How do you get a small protein to hold on to a surface that is already comfortable in water? This site, on a phosphoesterase from Candidatus Marinimicrobia, mixes charged loops, short stretches of exposed strand and scattered greasy side chains. Any polar group a binder covers has to give up water, and needs something in return. Our candidate is a 93-residue minibinder. All the structures and binding effects here are computed, and none has been measured.

The target, possibly one domain of a larger protein: MSLGLIISDVHAVAEALDAVFETCPPEEFDFILNCGDTLVFGPNPSEVVDLIEFVGATSIRGNVDEWALEFFHDRAPERPREPMKRWIYEFAAVQLTAEIAQIVETWPREQKIQIEDQLIHMVHGSPADFMEGLTTLTPEERLQELAKISGANIVICGHSHDPFARQIDKTLFINPGCVGRAFDGDRRASCAVLEIEDDNYSVDLLRIEYDWRATLKKMVKFSFPAPIRDALVAGTREKPPITE

The starting binder: MERLGSPDGDYGPEDLSPKEYQRKLIITFVNVMDDYIENGIDSESAKYDIPIMKYILKQILKQPNYKELLKELESKLTEEQKKEYRKLLKEVN

The predicted pose of the binder on its target:
């Protein structure tokens, strides 16, 4: 029997990651998987990478991580174009150390791993595309196509921040949701616990309270734009200011 | 701590109440639209974003209170997003 902790989309929210590991102590798990988007939107990009590495997680990069590295290396990235979003990537780049950036650069875009009789495919978006978001509402026909592309028994993805576990024929699709930066009106951290025994598996999707007020205090200290701070509090996606 | 889904570990659209399903339709559309605009409408990922947004609009149109849902959805979009939303809605309606 193997027990795994699955996290994704940590988005530099150290307090949320701390709460996940307090609730799900890393030493109780045989493996820990991180499906990317670790670095941006919260105030602690380097600290969350340090913790993820300390607990021995197997990590992939997300699109946010790749864009953050473009800013870190001053490669004049075209995206994101929205000025508030560009600010937060520039903030993350300033907070990164060369050591942390090098660590994230070693993370692949995807990873296949064998746990007992289960082949697990880690992707940030989908097996077909790094940026394809999979959700609770993704049509079954599309997931059937993606299962054939993957060839794995279990596909684990992030990106959409939408937690789900959907059995499609012989393939289980898991999105653990996001540790930080919730989009669904529920600001709690999200993660998944995967149990594998022989040719069987089970998954639990968890929502975990965290000290978001401590995160907010850091955001105020660092002069984060109000829409980003408001999004953390509400558990919703950031919106440009509507009216001033 | 809260555990979501069934003891079998499945947590998909069949596990949602009608009200939760309607809320999920709106939230998912807005989030995919945000990605679509942010990534660029001519990006490789747009070919996945457009079909899912059309699918969601079709599901909204099947709801008994679809007019109310479309109003709520539109109220959550920026002016740039409303332009793309109205184009997609025409295509499925």
């Amino acid at each position: 029997m193997s027990l795994g902790l699955i996290i994704s989309d940590v988005h530099a929210v150290a307090e949320a990651l701390d709460a996940v590991f307090e609730t799900c102590p890393p030493e109780e798990f045989d493996f820990i998987l991180n499906c990317g988007d670790t670095l941006v939107f919260g105030p602690n990009p380097s600290e969350v990478v340090d913790l993820i590495e300390f607990v021995g997680a197997t990590s992939i990069r997300g699109n946010v991580d790749e864009w953050a590295l473009e800013f870190f290396h001053d490669r004049a990235p075209e995206r994101p174009r929205e000025p508030m979003k560009r600010w937060i990537y520039e903030f993350a780049a300033v907070q990164l150390t060369a050591e942390i950036a090098q660590i994230v650069e070693t993370w692949p875009r995807e990873q296949k791993i064998q746990i007992e009789d289960q082949l697990i495919h880690m992707v940030h978006g989908s097996p077909a595309d790094f940026m394809e978001g999979l959700t609770t509402l993704t049509p079954e026909e599309r997931l059937q196509e993606l299962a054939k592309i993957s060839g794995a028994n279990i596909v684990i993805c992030g990106h959409s921040h939408d937690p789900f576990a959907r059995q499609i024929d012989k393939t289980l699709f898991i999105n653990p949701g996001c540790v930080g930066r919730a989009f669904d009106g529920d600001r709690r951290a999200s993660c998944a616990v995967l149990e594998i025994e022989d040719d069987n598996y089970s998954v639990d999707l968890l929502r975990i309270e965290y000290d978001w007020r401590a995160t907010l205090k850091k955001m105020v200290k660092f002069s984060f734009p109000a829409p980003i701070r408001d999004a953390l509090v509400a558990g919703t996606r950031e919106k440009p200011p509507i009216t001033e | 701590m809260e555990r979501l889904g069934s003891p079998d570990g499945d947590y998909g659209p069949e596990d949602l109440s009608p009200k939760e399903y309607q809320r999920k339709l709106i939230i998912t559309f807005v989030n995919v639209m945000d990605d679509y605009i942010e990534n660029g409408i001519d990006s490789e990922s747009a070919k996945y974003d457009i079909p899912i947004m059309k699918y969601i609009l079709k599901q909204i149109l099947k709801q008994p209170n679809y007019k109310e849902l479309l109003k709520e959805l539109e109220s959550k979009l920026t002016e740039e997003q409303k332009k793309e939303y109205r184009k997609l809605l025409k295509e499925v309606n």

The binder's opening loop runs along the target's strands, making backbone hydrogen bonds to Ala165, Leu205 and Arg207. Its first helix passes the target's Leu137, Phe183 and Arg237, and its second lies over the loop from Asp129 to Pro139. Each variant is compared with the reference, meaning the best design so far, which begins as the starting binder.

Looking at Asp15Asn, the predicted binding verdict is favorable. This swap removes a negative charge from the binder's opening loop while keeping nearly the same shape. Neither side chain makes steady contact with the target, but elsewhere in the loop the binder's Leu4 now packs against target Leu205, and its Tyr11 against Phe164 and Ala165. The loop may be settling more snugly, though that is an inference. Asn15 is carried forward into the new reference.

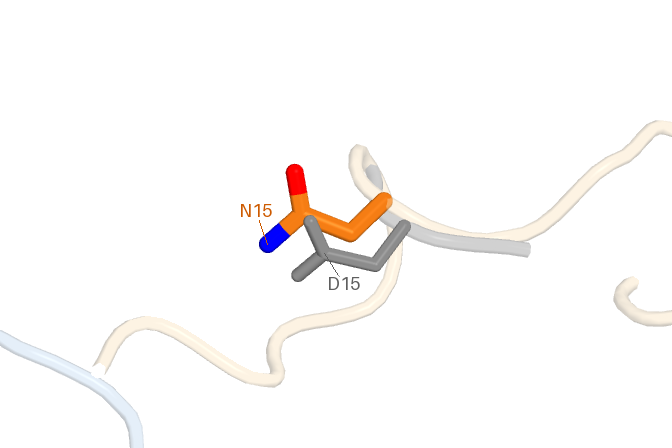
Asp15Asn, with the old side chain in gray and the new in orange; target residues are blue in these close-ups, but none is near enough to appear here. Throughout, dashed lines are the polar contacts of just the one model drawn; the text goes by what most predictions agree on, which may be fewer bonds.

If the binder is given Tyr21Leu and Asn31Glu together, it is predicted to bind far worse. Both sit in the first helix. Tyr21 rests on the target's Leu137, which the smaller leucine only grazes. Glu31 keeps the packing against target Phe183 and forms a salt bridge with Arg237, but the backbone hydrogen bond from position 31 to that arginine is gone. Binder Pro13 also loses touch with target Arg166. Thinner cover over Leu137 could be the trouble, as could the cost of partly burying a charge, and this variant cannot separate them. Both swaps are dropped.

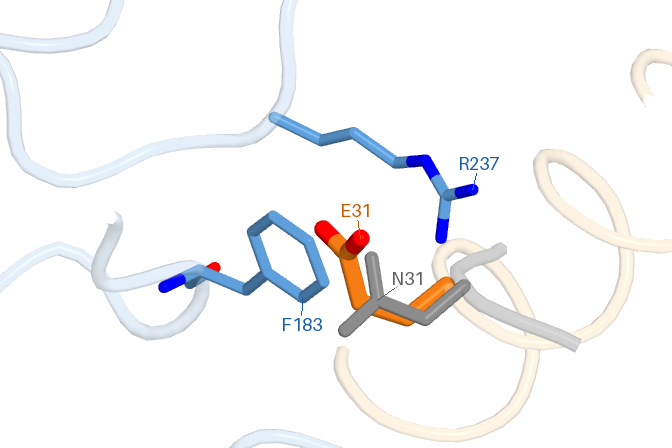
Asn31Glu, shown with target Phe183 and Arg237.

Tyr48Leu comes back with predicted affinity about level. In the binder's second helix, Tyr48 lies against the target's Asp129 and Glu132, and leucine reaches the same residues. Among the changes nearby, binder Ser45 gains a hydrogen bond to Asp129. The aromatic ring and its hydroxyl seem to offer little that leucine cannot, but with no gain the reference keeps tyrosine.

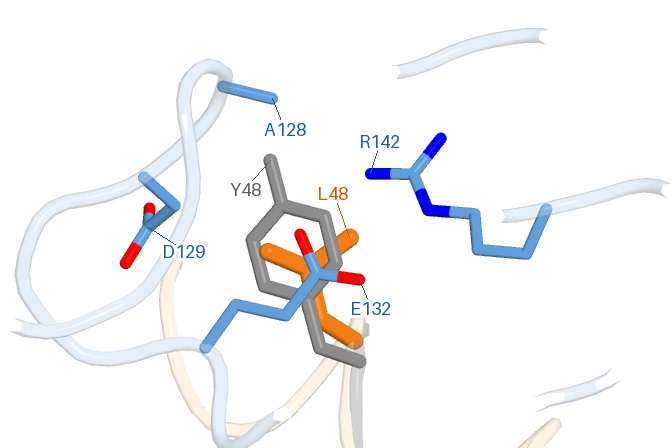
Tyr48Leu beside target Ala128, Asp129, Glu132 and Arg142.

For Tyr48Ala, the computed verdict is neutral. Alanine still touches target Glu132 but no longer reaches Asp129, while binder Asn39 picks up packing against target Met131. Removing most of the side chain costs so little that position 48 probably contributes only modestly, which makes sense for a ring lying on charged, water-loving neighbors. The reference is unchanged.

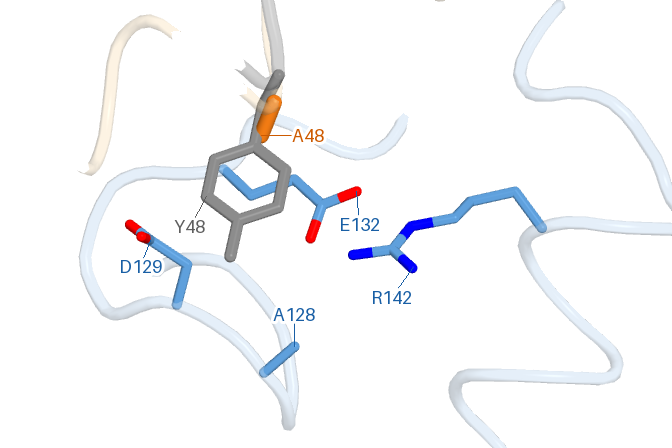
Tyr48Ala with target Ala128, Asp129, Glu132 and Arg142.

Give the binder Leu4Gln and it is expected to bind much as before. This loop residue makes a backbone-to-backbone hydrogen bond with target Leu205, and glutamine preserves it. The side chain's packing shifts from Leu205 to Arg207, and binder Arg3 loses its contact with target Leu206. The backbone pairing may be what counts here, since it is available to greasy and polar residues alike. Leu4 stays.

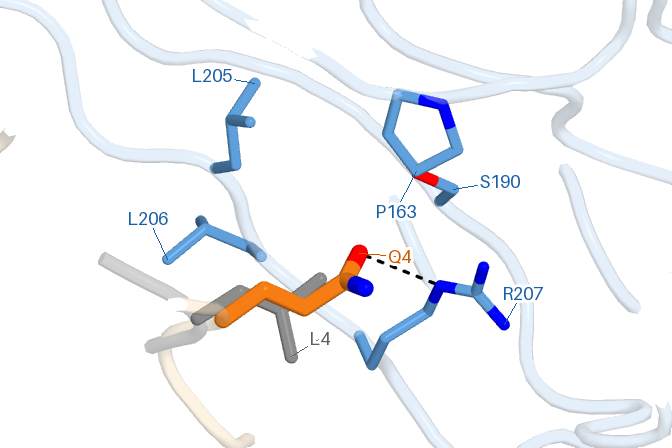
Leu4Gln among target Pro163, Ser190, Leu205, Leu206 and Arg207.

With Tyr21Phe, the affinity prediction is flat. The swap takes away only the hydroxyl, and the ring continues to sit on the target's Leu137. That suggests the useful part of this residue is its nonpolar face, a natural partner for leucine. It is consistent with the poor showing of the variant containing Leu21, although it does not clear Glu31 of blame. The reference retains Tyr21.

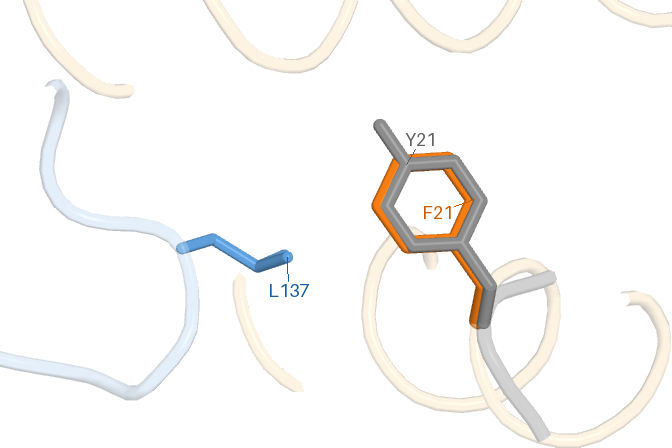
Tyr21Phe next to target Leu137.

Turning to Leu25Trp, the predicted verdict is strongly unfavorable. Leu25 lies one helical turn from Tyr21 and also packs against the target's Leu137. With tryptophan there, no reliable bound arrangement emerges, so there are no new contacts to interpret. A plausible reading is that the large, rigid indole does not suit a space that leucine fills well. The swap is discarded.

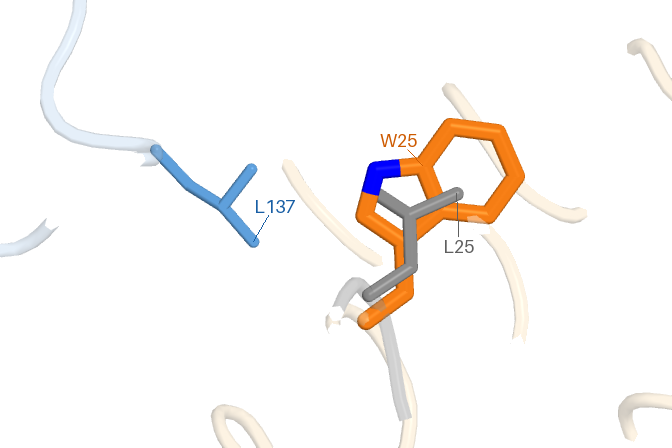
Leu25Trp and target Leu137.

If the binder carries Glu79Lys, it will likely bind no differently, according to the prediction. Position 79 is in the binder's fourth helix, where glutamate has no lasting contact with the target. Lysine merely brushes Glu244, the target's last residue. Opposite charges attract, but such a glancing encounter in water is probably worth little, and the swap is not kept.

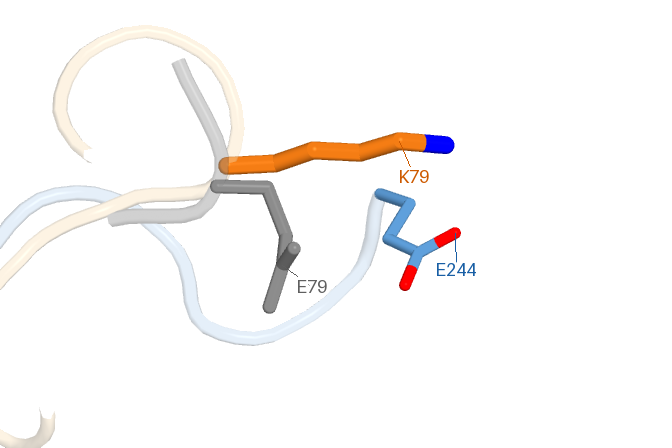
Binder swap Glu79Lys with target Glu244.

Lys82Ala leaves modelled affinity where it was. This is another fourth-helix position on the binder, and neither lysine nor alanine engages the target steadily. Trimming it removes no interaction and creates none, so the reference stands.

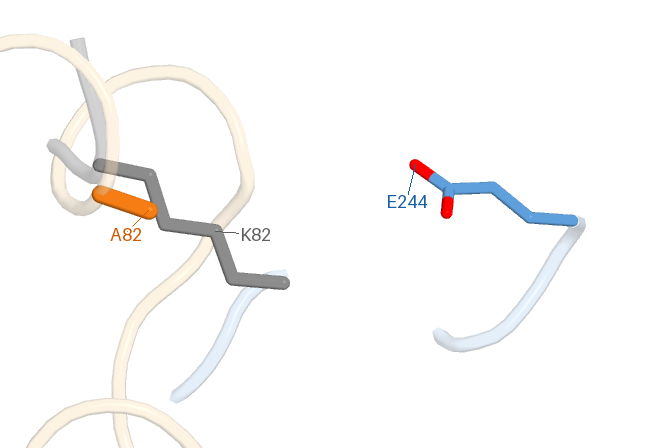
Binder swap Lys82Ala with target Glu244.

Looking at Glu38Arg, the predicted verdict is neutral. Glu38, in the binder's first helix, forms salt bridges with the target's Lys85 and Arg237. Arginine gives these up and sits near the like charge of Lys85, but finds a salt bridge to target Glu82 and a hydrogen bond to the backbone of Glu238. Its neighbors adjust too: binder Asp42 pairs with target Arg81, while binder Asn31 leaves Phe183 and trades its hydrogen bond to Arg237 for packing. This patch offers partners for either charge, and the gains and losses appear to cancel. Glu38 remains.

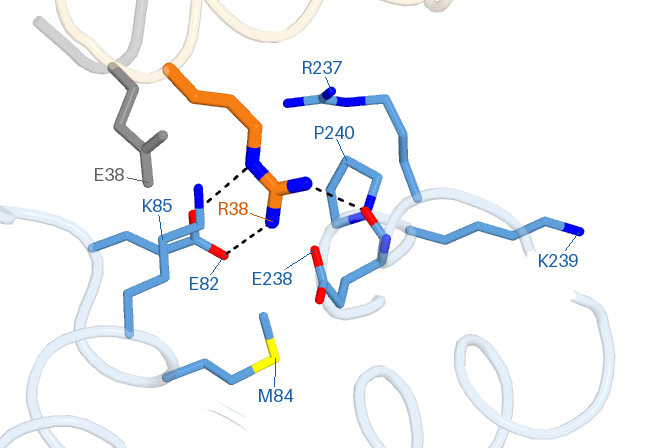
Glu38Arg amid target Glu82, Met84, Lys85, Arg237, Glu238, Lys239 and Pro240.

A binder given Asp8Asn is expected to hold the target about equally well. Neither residue at this loop position makes steady contact, and binder Tyr11 loses its packing on target Ala165. The chemistry matches the swap at position 15, yet the benefit does not repeat, so removing negative charge from this loop is no general recipe. The reference keeps Asp8.

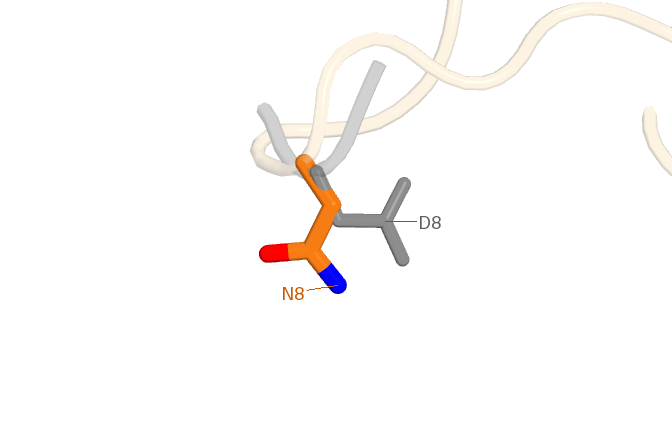
Asp8Asn, with no target residue close enough to be drawn.

Asp35Asn and Ile52Leu, made together, send predicted affinity up. In the first helix, Asp35 forms a salt bridge with target Arg237, whereas Asn35 hardly reaches it. Binder Asp34 loses its bridge to that arginine as well, and binder Asn31 gains a hydrogen bond to the backbone of target Phe183. In the second helix, Ile52 lightly touches the target's Leu137, Thr138 and Pro139, and Leu52 extends that light contact to Gly133 and Thr135. Leucine may follow the loop's contour better, or a less crowded set of acids may let the first helix settle. Neither swap is tested alone, so neither can claim the credit. Both enter the reference.

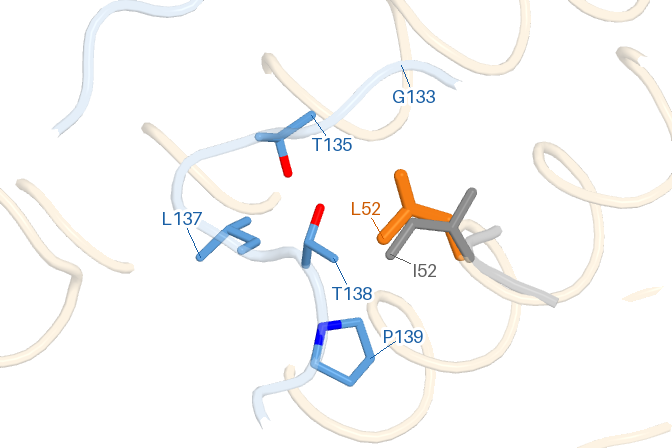
Ile52Leu against target Gly133, Thr135, Leu137, Thr138 and Pro139.

For Leu25Trp on this updated reference, the computed verdict is strongly unfavorable. This time tryptophan does pack against the target's Leu137, just as leucine does, so the contacts alone do not explain the loss. A large predicted penalty in both backgrounds suggests that the position has trouble accommodating the indole's bulk or shape. Leu25 stays.

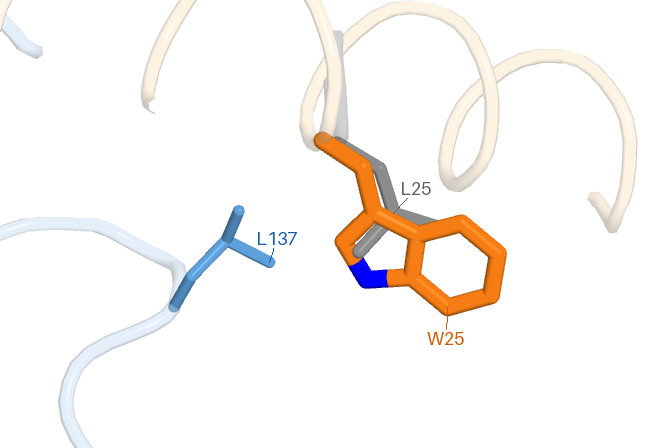
Leu25Trp on the updated reference, with target Leu137.

If the binder is given Tyr55Phe, its predicted binding is essentially unchanged. This second-helix residue packs on the target's Pro139 with or without its hydroxyl. Aromatic faces sit well against proline rings, and that shared feature probably explains why either residue serves. Tyr55 is retained.

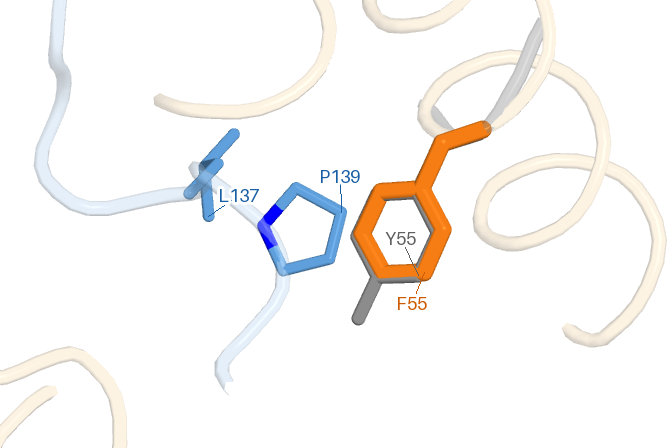
Tyr55Phe with target Leu137 and Pro139.

Glu2Ile registers as flat in predicted affinity. Glu2, near the tip of the binder's opening loop, packs against target Arg188, forms a salt bridge with it and makes a backbone hydrogen bond with Arg207. Isoleucine holds none of these steadily, and binder Leu4 also loses its packing on Arg207. The contacts would suggest a loss, so perhaps this exposed end adds little to begin with. The swap is not adopted.

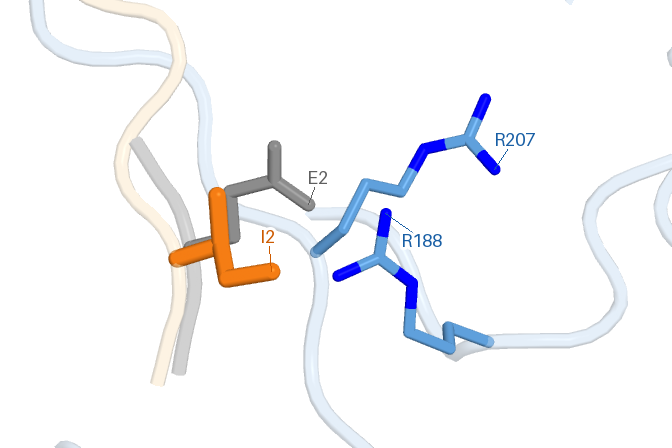
Glu2Ile with target Arg188 and Arg207.

The best design overall carries Asp15Asn, Asp35Asn and Ile52Leu. It is predicted to bind better than the starting binder, and its modelled interface is a confident one.

The final binder: MERLGSPDGDYGPENLSPKEYQRKLIITFVNVMDNYIENGIDSESAKYDIPLMKYILKQILKQPNYKELLKELESKLTEEQKKEYRKLLKEVN

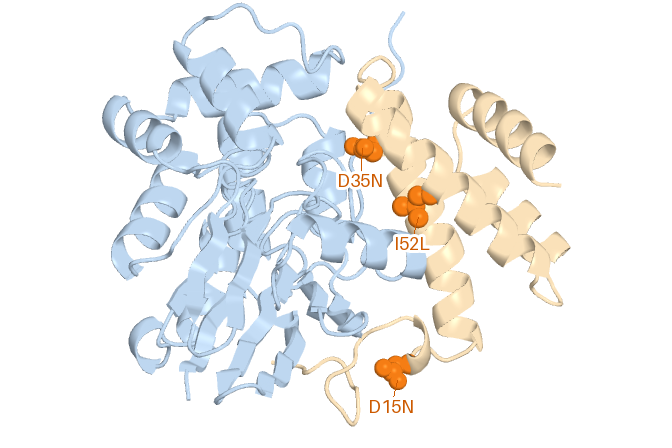
The whole final complex, with the target in pale blue, the binder in pale orange and the side chains that differ from the start as orange spheres.

So what does this target want? The predictions favor well-fitted nonpolar cover for its Leu137, which is surrounded by the binder's Tyr21, Lys24, Leu25, Thr28 and Ile56. That means leucine at 25 and an aromatic ring at 21, with another ring at 55 for target Pro139, and neither ring needs a hydroxyl. The modelled interface also rests on backbone pairing from binder Leu4 to target Leu205, and from binder Tyr11 and Gly12 to target Ala165, though only position 4 is probed, and it accepts glutamine.

The predictions also favor neutral asparagine at binder position 15, and Asn35 together with Leu52. Binder positions 2, 8, 38, 48, 79 and 82 tolerate the swaps tried without gaining from them. What the predictions advise against is tryptophan at 25, the combination of Leu21 with Glu31, and judging a design on this surface by its salt bridges alone.